Student: The target is a LytTR family transcriptional regulator from Alphaproteobacteria: MAPRPKFLDRLPPRLYGAALYAVEAQDHYLQVYTSRGTDLILLRMSDAIDELGGIEGARVHRSWWIARSAIVKSIKTNGKAMLTLSGDLEVPVSRSYVRALRELGWI

The starting antibody Fv, numbered sequentially along each chain, is: VH: EVQLVESGGGLVQPGGSLRLSCAASGFTIRSYYMHWVRQSPGKGLEWVARIDIKLGVTRYADSVKGRFTISADTSKNTAYLQMNSLRAEDTAIYYCSRSSYNYFGALDYWGQGTLVTVSS VL: DIQMTQSPILLSASVGDRVTITCRASQDIEFNLAWYQQRTNGSPRLLIYSADLLESGVPSRFSGSRSGTDFTLTISSLQPEDEADYYCQQTYLSPRTFGAGTKVEIK

Tutor: All structures and effects on binding here are computed, not measured.

Student: What do heavy-chain p.Arg59Leu and light-chain p.Ser50Asp do? The arginine forms a salt bridge with target Glu90; the serine grazes target Ser35 and Arg36.

Tutor: Predicted binding is greatly reduced, so the start remains the working design. No reliable pose emerges, leaving the lost charge pair only a possible cause.

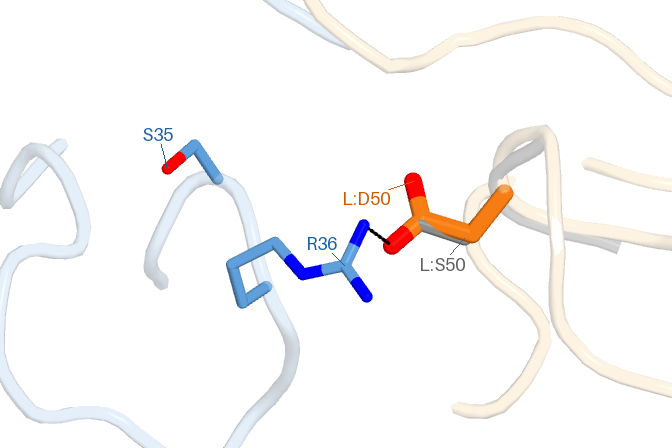
Light-chain p.Ser50Asp is shown near target Ser35 and Arg36, with the old side chain gray, the new orange and target residues blue. These views use one predicted model apiece and draw its polar contacts as dashes; the text counts only contacts that most of the models share.

Student: And light-chain p.Glu30Tyr with p.Leu93Ser? The glutamate hydrogen-bonds to target Tyr21; the leucine rests against target Val72 and Thr84.

Tutor: The pair is predicted to be neutral and is not kept. Neither replacement makes much contact, but new hydrogen bonds elsewhere, to target Ser86 and Lys73, may compensate.

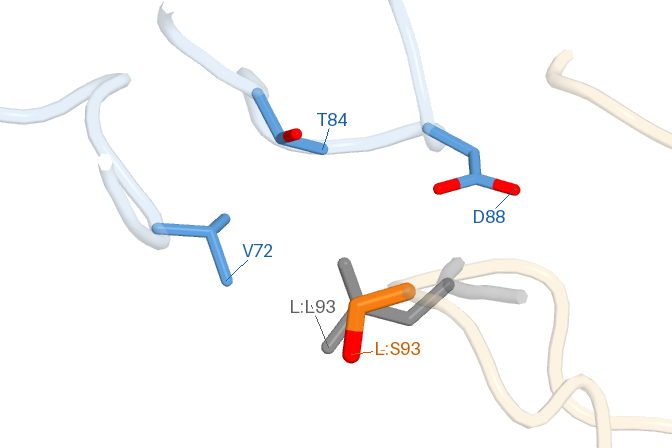
Light-chain p.Leu93Ser is shown with target Val72, Thr84 and Asp88.

Student: What about light-chain p.Phe31Met and p.Arg96Ile? The phenylalanine touches target Arg36; the arginine pairs with target Asp88.

Tutor: The calculation strongly disfavors this variant. Its pose is uncertain, though isoleucine cannot supply the charge that suits an aspartate.

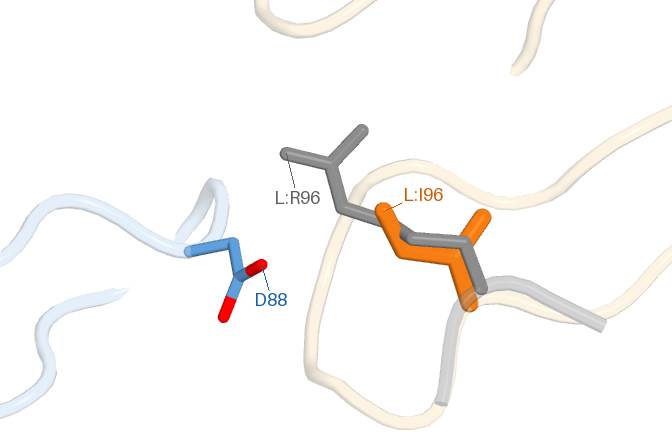
Light-chain p.Arg96Ile is shown with target Asp88.

Student: Heavy-chain Asn102 hydrogen-bonds to target Thr38, and light-chain Leu93 touches target Val72 and Thr84. What about p.Asn102Gln with p.Leu93Ile?

Tutor: This is predicted to bind far better and becomes the working design. Glutamine loses the hydrogen bond, while isoleucine keeps both contacts and adds target Lys73. Its branching may fit better, but neither substitution is isolated here.

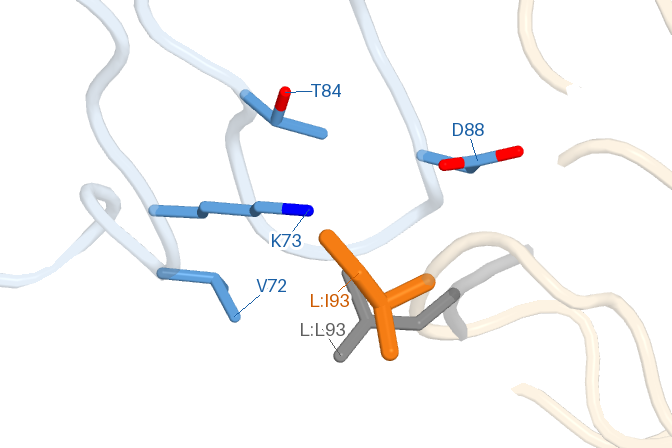
Light-chain p.Leu93Ile is shown with target Val72, Lys73 and Thr84.

Student: And heavy-chain p.Tyr101Thr with light-chain p.Glu30Arg? The tyrosine contacts target Tyr33, Thr34, Thr38 and Leu89; the glutamate hydrogen-bonds to target Tyr21 and Ser86.

Tutor: Predicted binding is sharply reduced. Threonine retains only target Tyr33 and Leu89, while arginine contacts target Ser69 and Ser86. Threonine may be too small to cover the ring's patch.

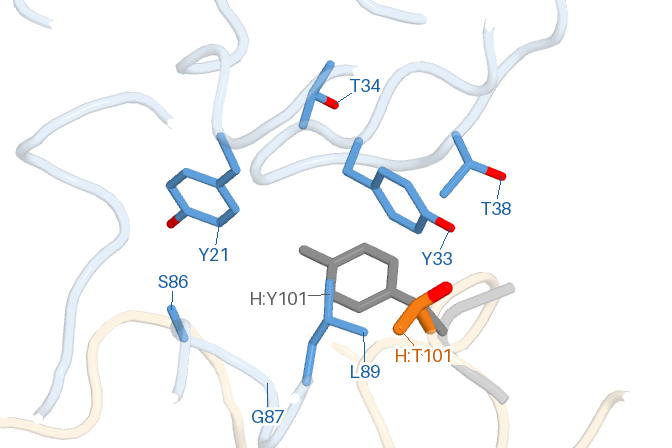
Heavy-chain p.Tyr101Thr is shown with target Tyr33, Thr38 and Leu89.

Student: Light-chain Ser94 and Arg96 hold target Asp88 through hydrogen bonds and a salt bridge. What follows p.Ser94Asn with p.Arg96Asn?

Tutor: This variant is predicted to bind much more weakly. Light-chain Asn96 hydrogen-bonds to the aspartate, but Asn94 hardly reaches it. Neutral amides probably satisfy this carboxylate less well.

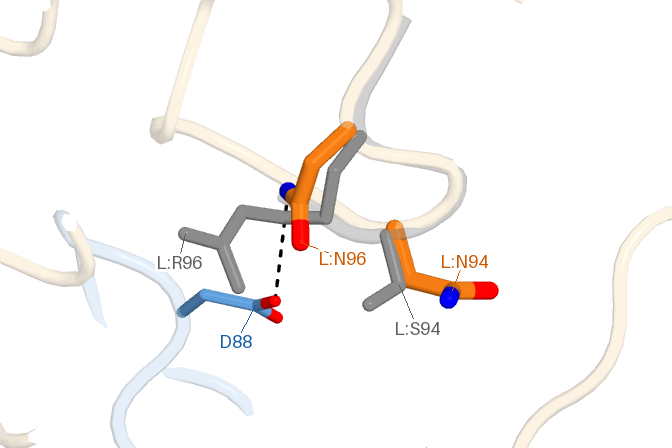
Light-chain p.Ser94Asn and p.Arg96Asn are shown with target Asp88.

Student: What if that serine undergoes light-chain p.Ser94Tyr, alongside heavy-chain p.Leu55Gln? The leucine lies against target Met82, Glu90 and Pro92.

Tutor: That is predicted to be strongly deleterious. Glutamine keeps only the proline contact. Tyrosine hydrogen-bonds to target Asp88, but the serine's backbone bond disappears, and heavy-chain Arg50 releases that aspartate. Crowding and poorer nonpolar packing could both contribute.

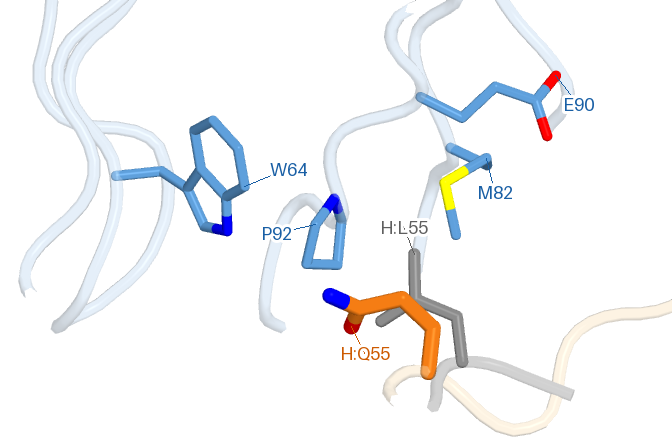
Heavy-chain p.Leu55Gln is shown with target Met82, Glu90 and Pro92.

Student: And heavy-chain p.Leu55Tyr at that leucine, with heavy-chain p.Phe104Tyr and light-chain p.Tyr92Asp? The phenylalanine covers target Ser35 through Gly37; the light-chain tyrosine covers target Val72 and Ser86.

Tutor: They are heavily disfavored by the calculation. The new tyrosines lose target Glu90 and Ser35, respectively. Aspartate preserves backbone bonds but loses the ring's packing, and target Asp88 may repel it.

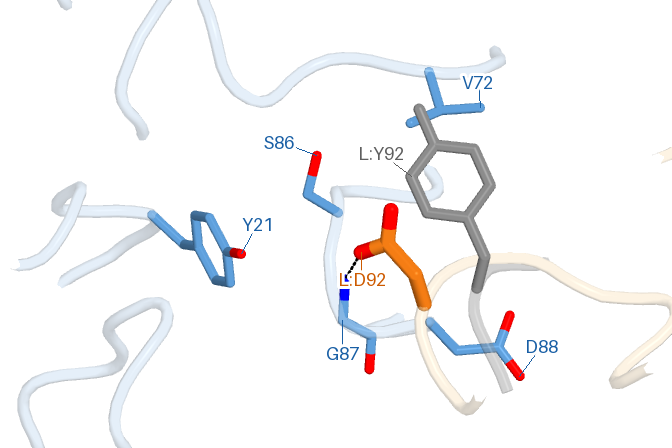
Light-chain p.Tyr92Asp is shown with target Val72, Ser86 and Asp88.

Student: What about heavy-chain p.Val57Thr and p.Phe104Val? The old valine touches target Met82 and Glu90, the phenylalanine target Ser35 through Gly37.

Tutor: Predicted binding is improved, making this the working design. Threonine hydrogen-bonds to target Glu90, while the new valine touches only target Arg36. Several surrounding hydrogen bonds shift too, so the source of the gain is unclear.

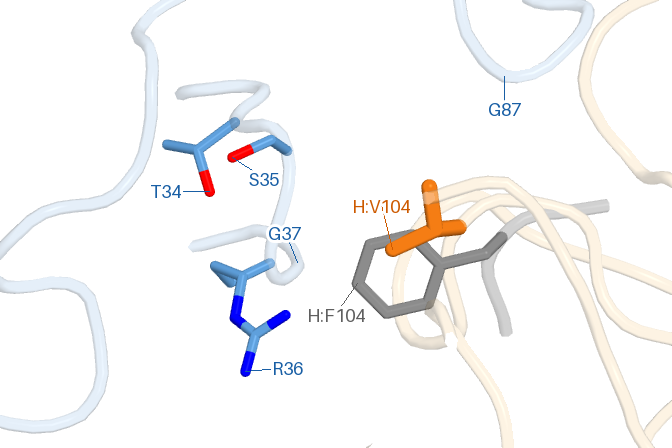
Heavy-chain p.Phe104Val is shown with target Ser35, Arg36 and Gly37.

Student: And heavy-chain p.Arg59Lys with light-chain p.Thr91Ser and p.Tyr92Phe? On the target, the arginine pairs with Glu90, the threonine skims Gly87 and Asp88, and the tyrosine covers Val72 and Ser86.

Tutor: This is predicted to bind worse. Lysine bridges both acids, and the other replacements preserve their contacts. Losses elsewhere, including light-chain Arg96's packing against target Asp88, might matter.

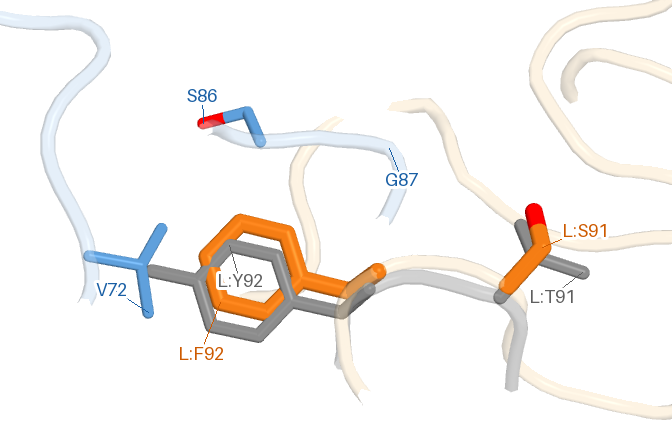
Light-chain p.Tyr92Phe and p.Thr91Ser are shown with target Val72, Ser86 and Gly87.

Student: Heavy-chain Thr57 hydrogen-bonds to target Glu90, and light-chain Asp52 pairs with target Arg36. What do p.Thr57Ile and p.Asp52Asn do there?

Tutor: Predicted binding is essentially unchanged, and the working design stays. Isoleucine lies against target Met82 and Glu90, perhaps offsetting the salt bridge that asparagine loses.

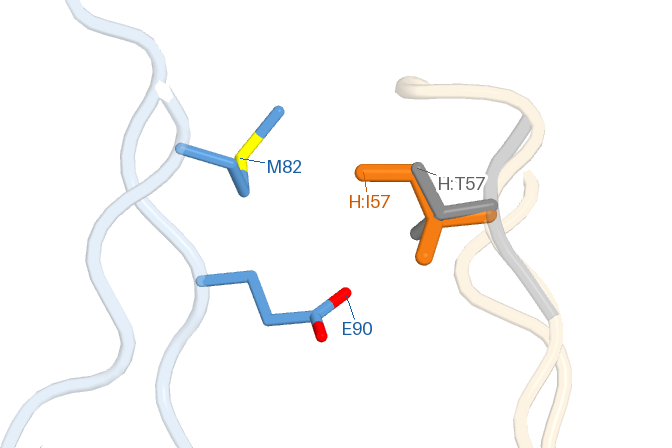
Heavy-chain p.Thr57Ile is shown with target Met82 and Glu90.

Student: What about heavy-chain p.Val104Ile and light-chain p.Ser94Gly? The valine touches target Arg36; the serine hydrogen-bonds to target Asp88.

Tutor: Together they are predicted to be neutral and are not retained. Isoleucine only brushes the target, while glycine preserves the backbone bond, suggesting that serine's hydroxyl is dispensable.

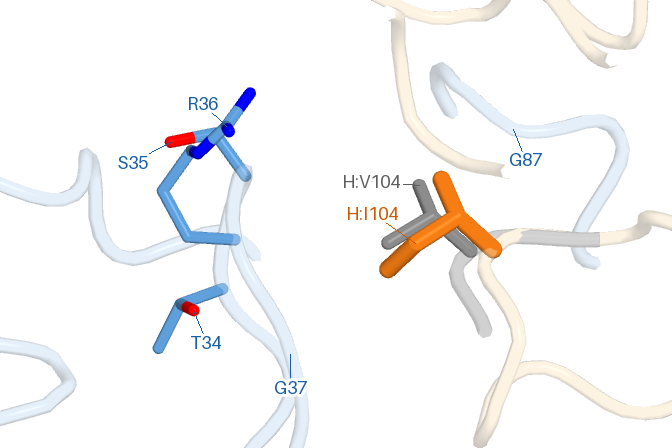
Heavy-chain p.Val104Ile is shown with target Ser35, Arg36 and Gly37.

Student: And light-chain p.Asp52Tyr with p.Ile93Leu? The aspartate pairs with target Arg36; the isoleucine meets target Val72, Lys73 and Thr84.

Tutor: The calculation disfavors them. Tyrosine trades the salt bridge for a hydrogen bond, and leucine misses target Lys73. Either loss could contribute.

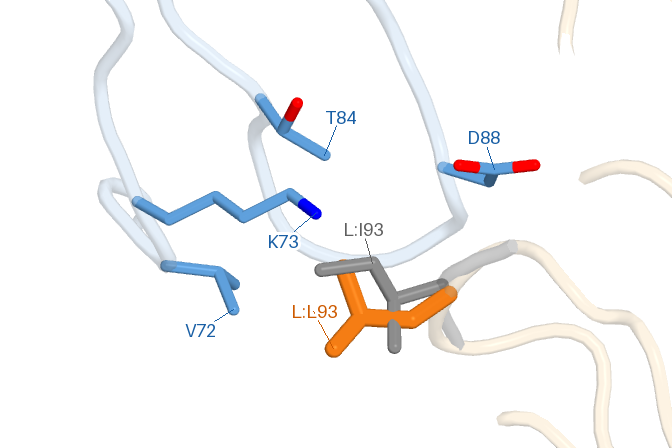
Light-chain p.Ile93Leu is shown with target Val72, Lys73 and Thr84.

Student: How does heavy-chain p.Arg50Ser fare with light-chain p.Leu53Tyr and p.Tyr92Phe? On the target, the arginine bridges Asp88 and Glu90, the leucine touches Arg36, and the tyrosine covers Val72 and Ser86.

Tutor: Predicted binding is reduced. Both light-chain replacements keep their contacts, and the new tyrosine adds a bond to target Arg14's backbone. Serine engages neither acid, a likely cost.

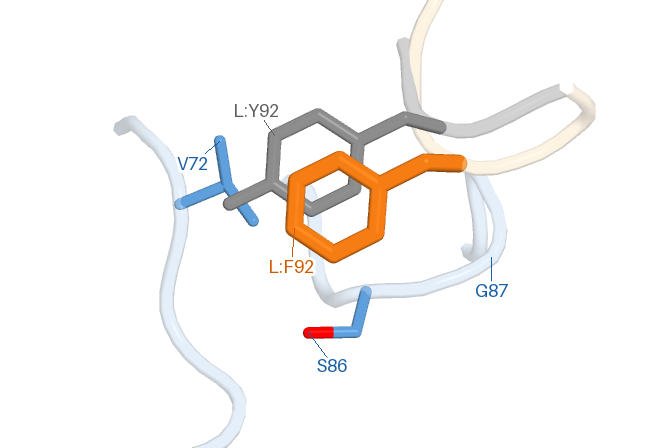
Light-chain p.Tyr92Phe is shown with target Val72, Ser86 and Gly87.

Student: Suppose heavy-chain p.Arg50Ser instead accompanies light-chain p.Asn32Glu and p.Tyr49Phe? The asparagine hydrogen-bonds to target Ser86; the framework tyrosine grazes target Arg36.

Tutor: This is predicted to bind far worse. Serine and phenylalanine make no lasting contact, and glutamate turns to target Tyr21. Removing positive charge while adding negative charge probably suits the target's acidic patch poorly.

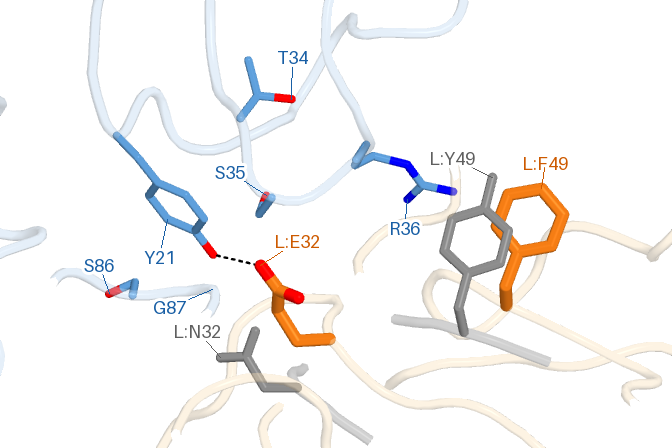
Light-chain p.Asn32Glu and p.Tyr49Phe are shown with target Tyr21, Arg36 and Ser86.

Student: And heavy-chain p.Asp52Asn, p.Arg59Asn and p.Tyr101Phe? The aspartate sits near target Glu90, which the arginine pairs with. The tyrosine covers target Tyr33, Thr38, Gly87 and Leu89 and bonds to target Ser86's backbone.

Tutor: This is predicted to bind more tightly and becomes the working design. Both asparagines hydrogen-bond to target Glu90, while phenylalanine loses the backbone bond but extends its packing to target Tyr21. Relief of acid-to-acid repulsion may help, though no substitution earns sole credit.

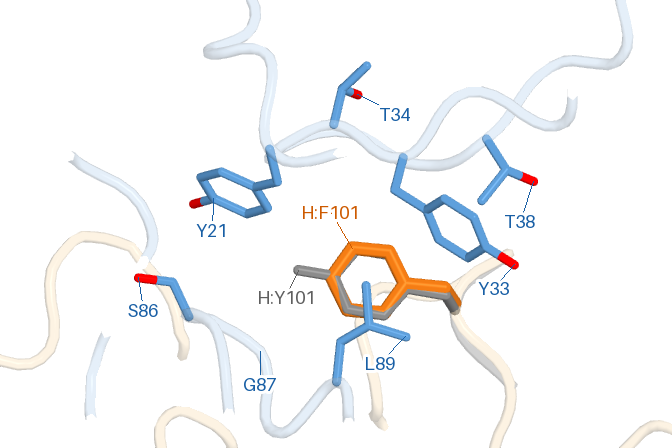
Heavy-chain p.Tyr101Phe is shown with target Tyr21, Tyr33, Thr38 and Leu89.

Student: Which design is best overall?

Tutor: That one, with a confidently modelled interface, is predicted to bind far better than the start: VH: EVQLVESGGGLVQPGGSLRLSCAASGFTIRSYYMHWVRQSPGKGLEWVARINIKLGTTNYADSVKGRFTISADTSKNTAYLQMNSLRAEDTAIYYCSRSSFQYVGALDYWGQGTLVTVSS VL: DIQMTQSPILLSASVGDRVTITCRASQDIEFNLAWYQQRTNGSPRLLIYSADLLESGVPSRFSGSRSGTDFTLTISSLQPEDEADYYCQQTYISPRTFGAGTKVEIK

It carries heavy-chain p.Asp52Asn, p.Val57Thr, p.Arg59Asn, p.Tyr101Phe, p.Asn102Gln and p.Phe104Val, plus light-chain p.Leu93Ile.

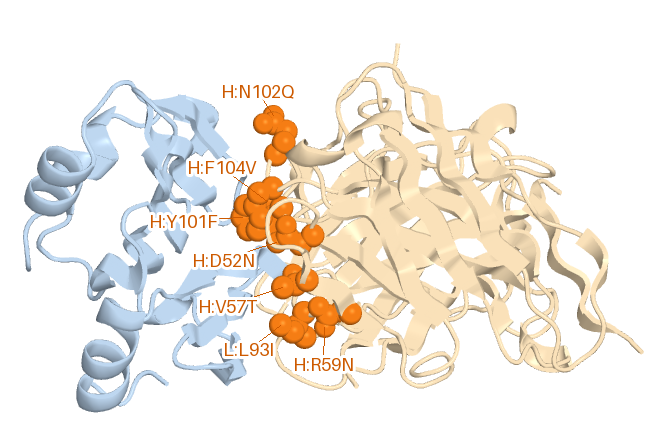
The final complex is shown with the target pale blue, the binder pale orange and substituted side chains as orange spheres.

Student: What does this target want from a binder?

Tutor: The predictions favor arginines at heavy-chain 50 and light-chain 96 facing the target's Asp88 and Glu90 patch, with neutral hydrogen-bond donors around the glutamate at heavy-chain 52, 57 and 59 in CDR-H2. They favor aromatic rings at heavy-chain 101 in CDR-H3 and light-chain 92 in CDR-L3, and branched nonpolar residues at heavy-chain 55 and 104 and light-chain 93. Light-chain Asp52 complements target Arg36, and a small residue at light-chain 94 preserves the backbone bond to target Asp88.

Because the substitutions come in groups, these preferences are inferences. The predictions argue against removing either anchoring arginine, replacing those rings with small polar residues, enlarging light-chain 94, or adding acids near the target's own.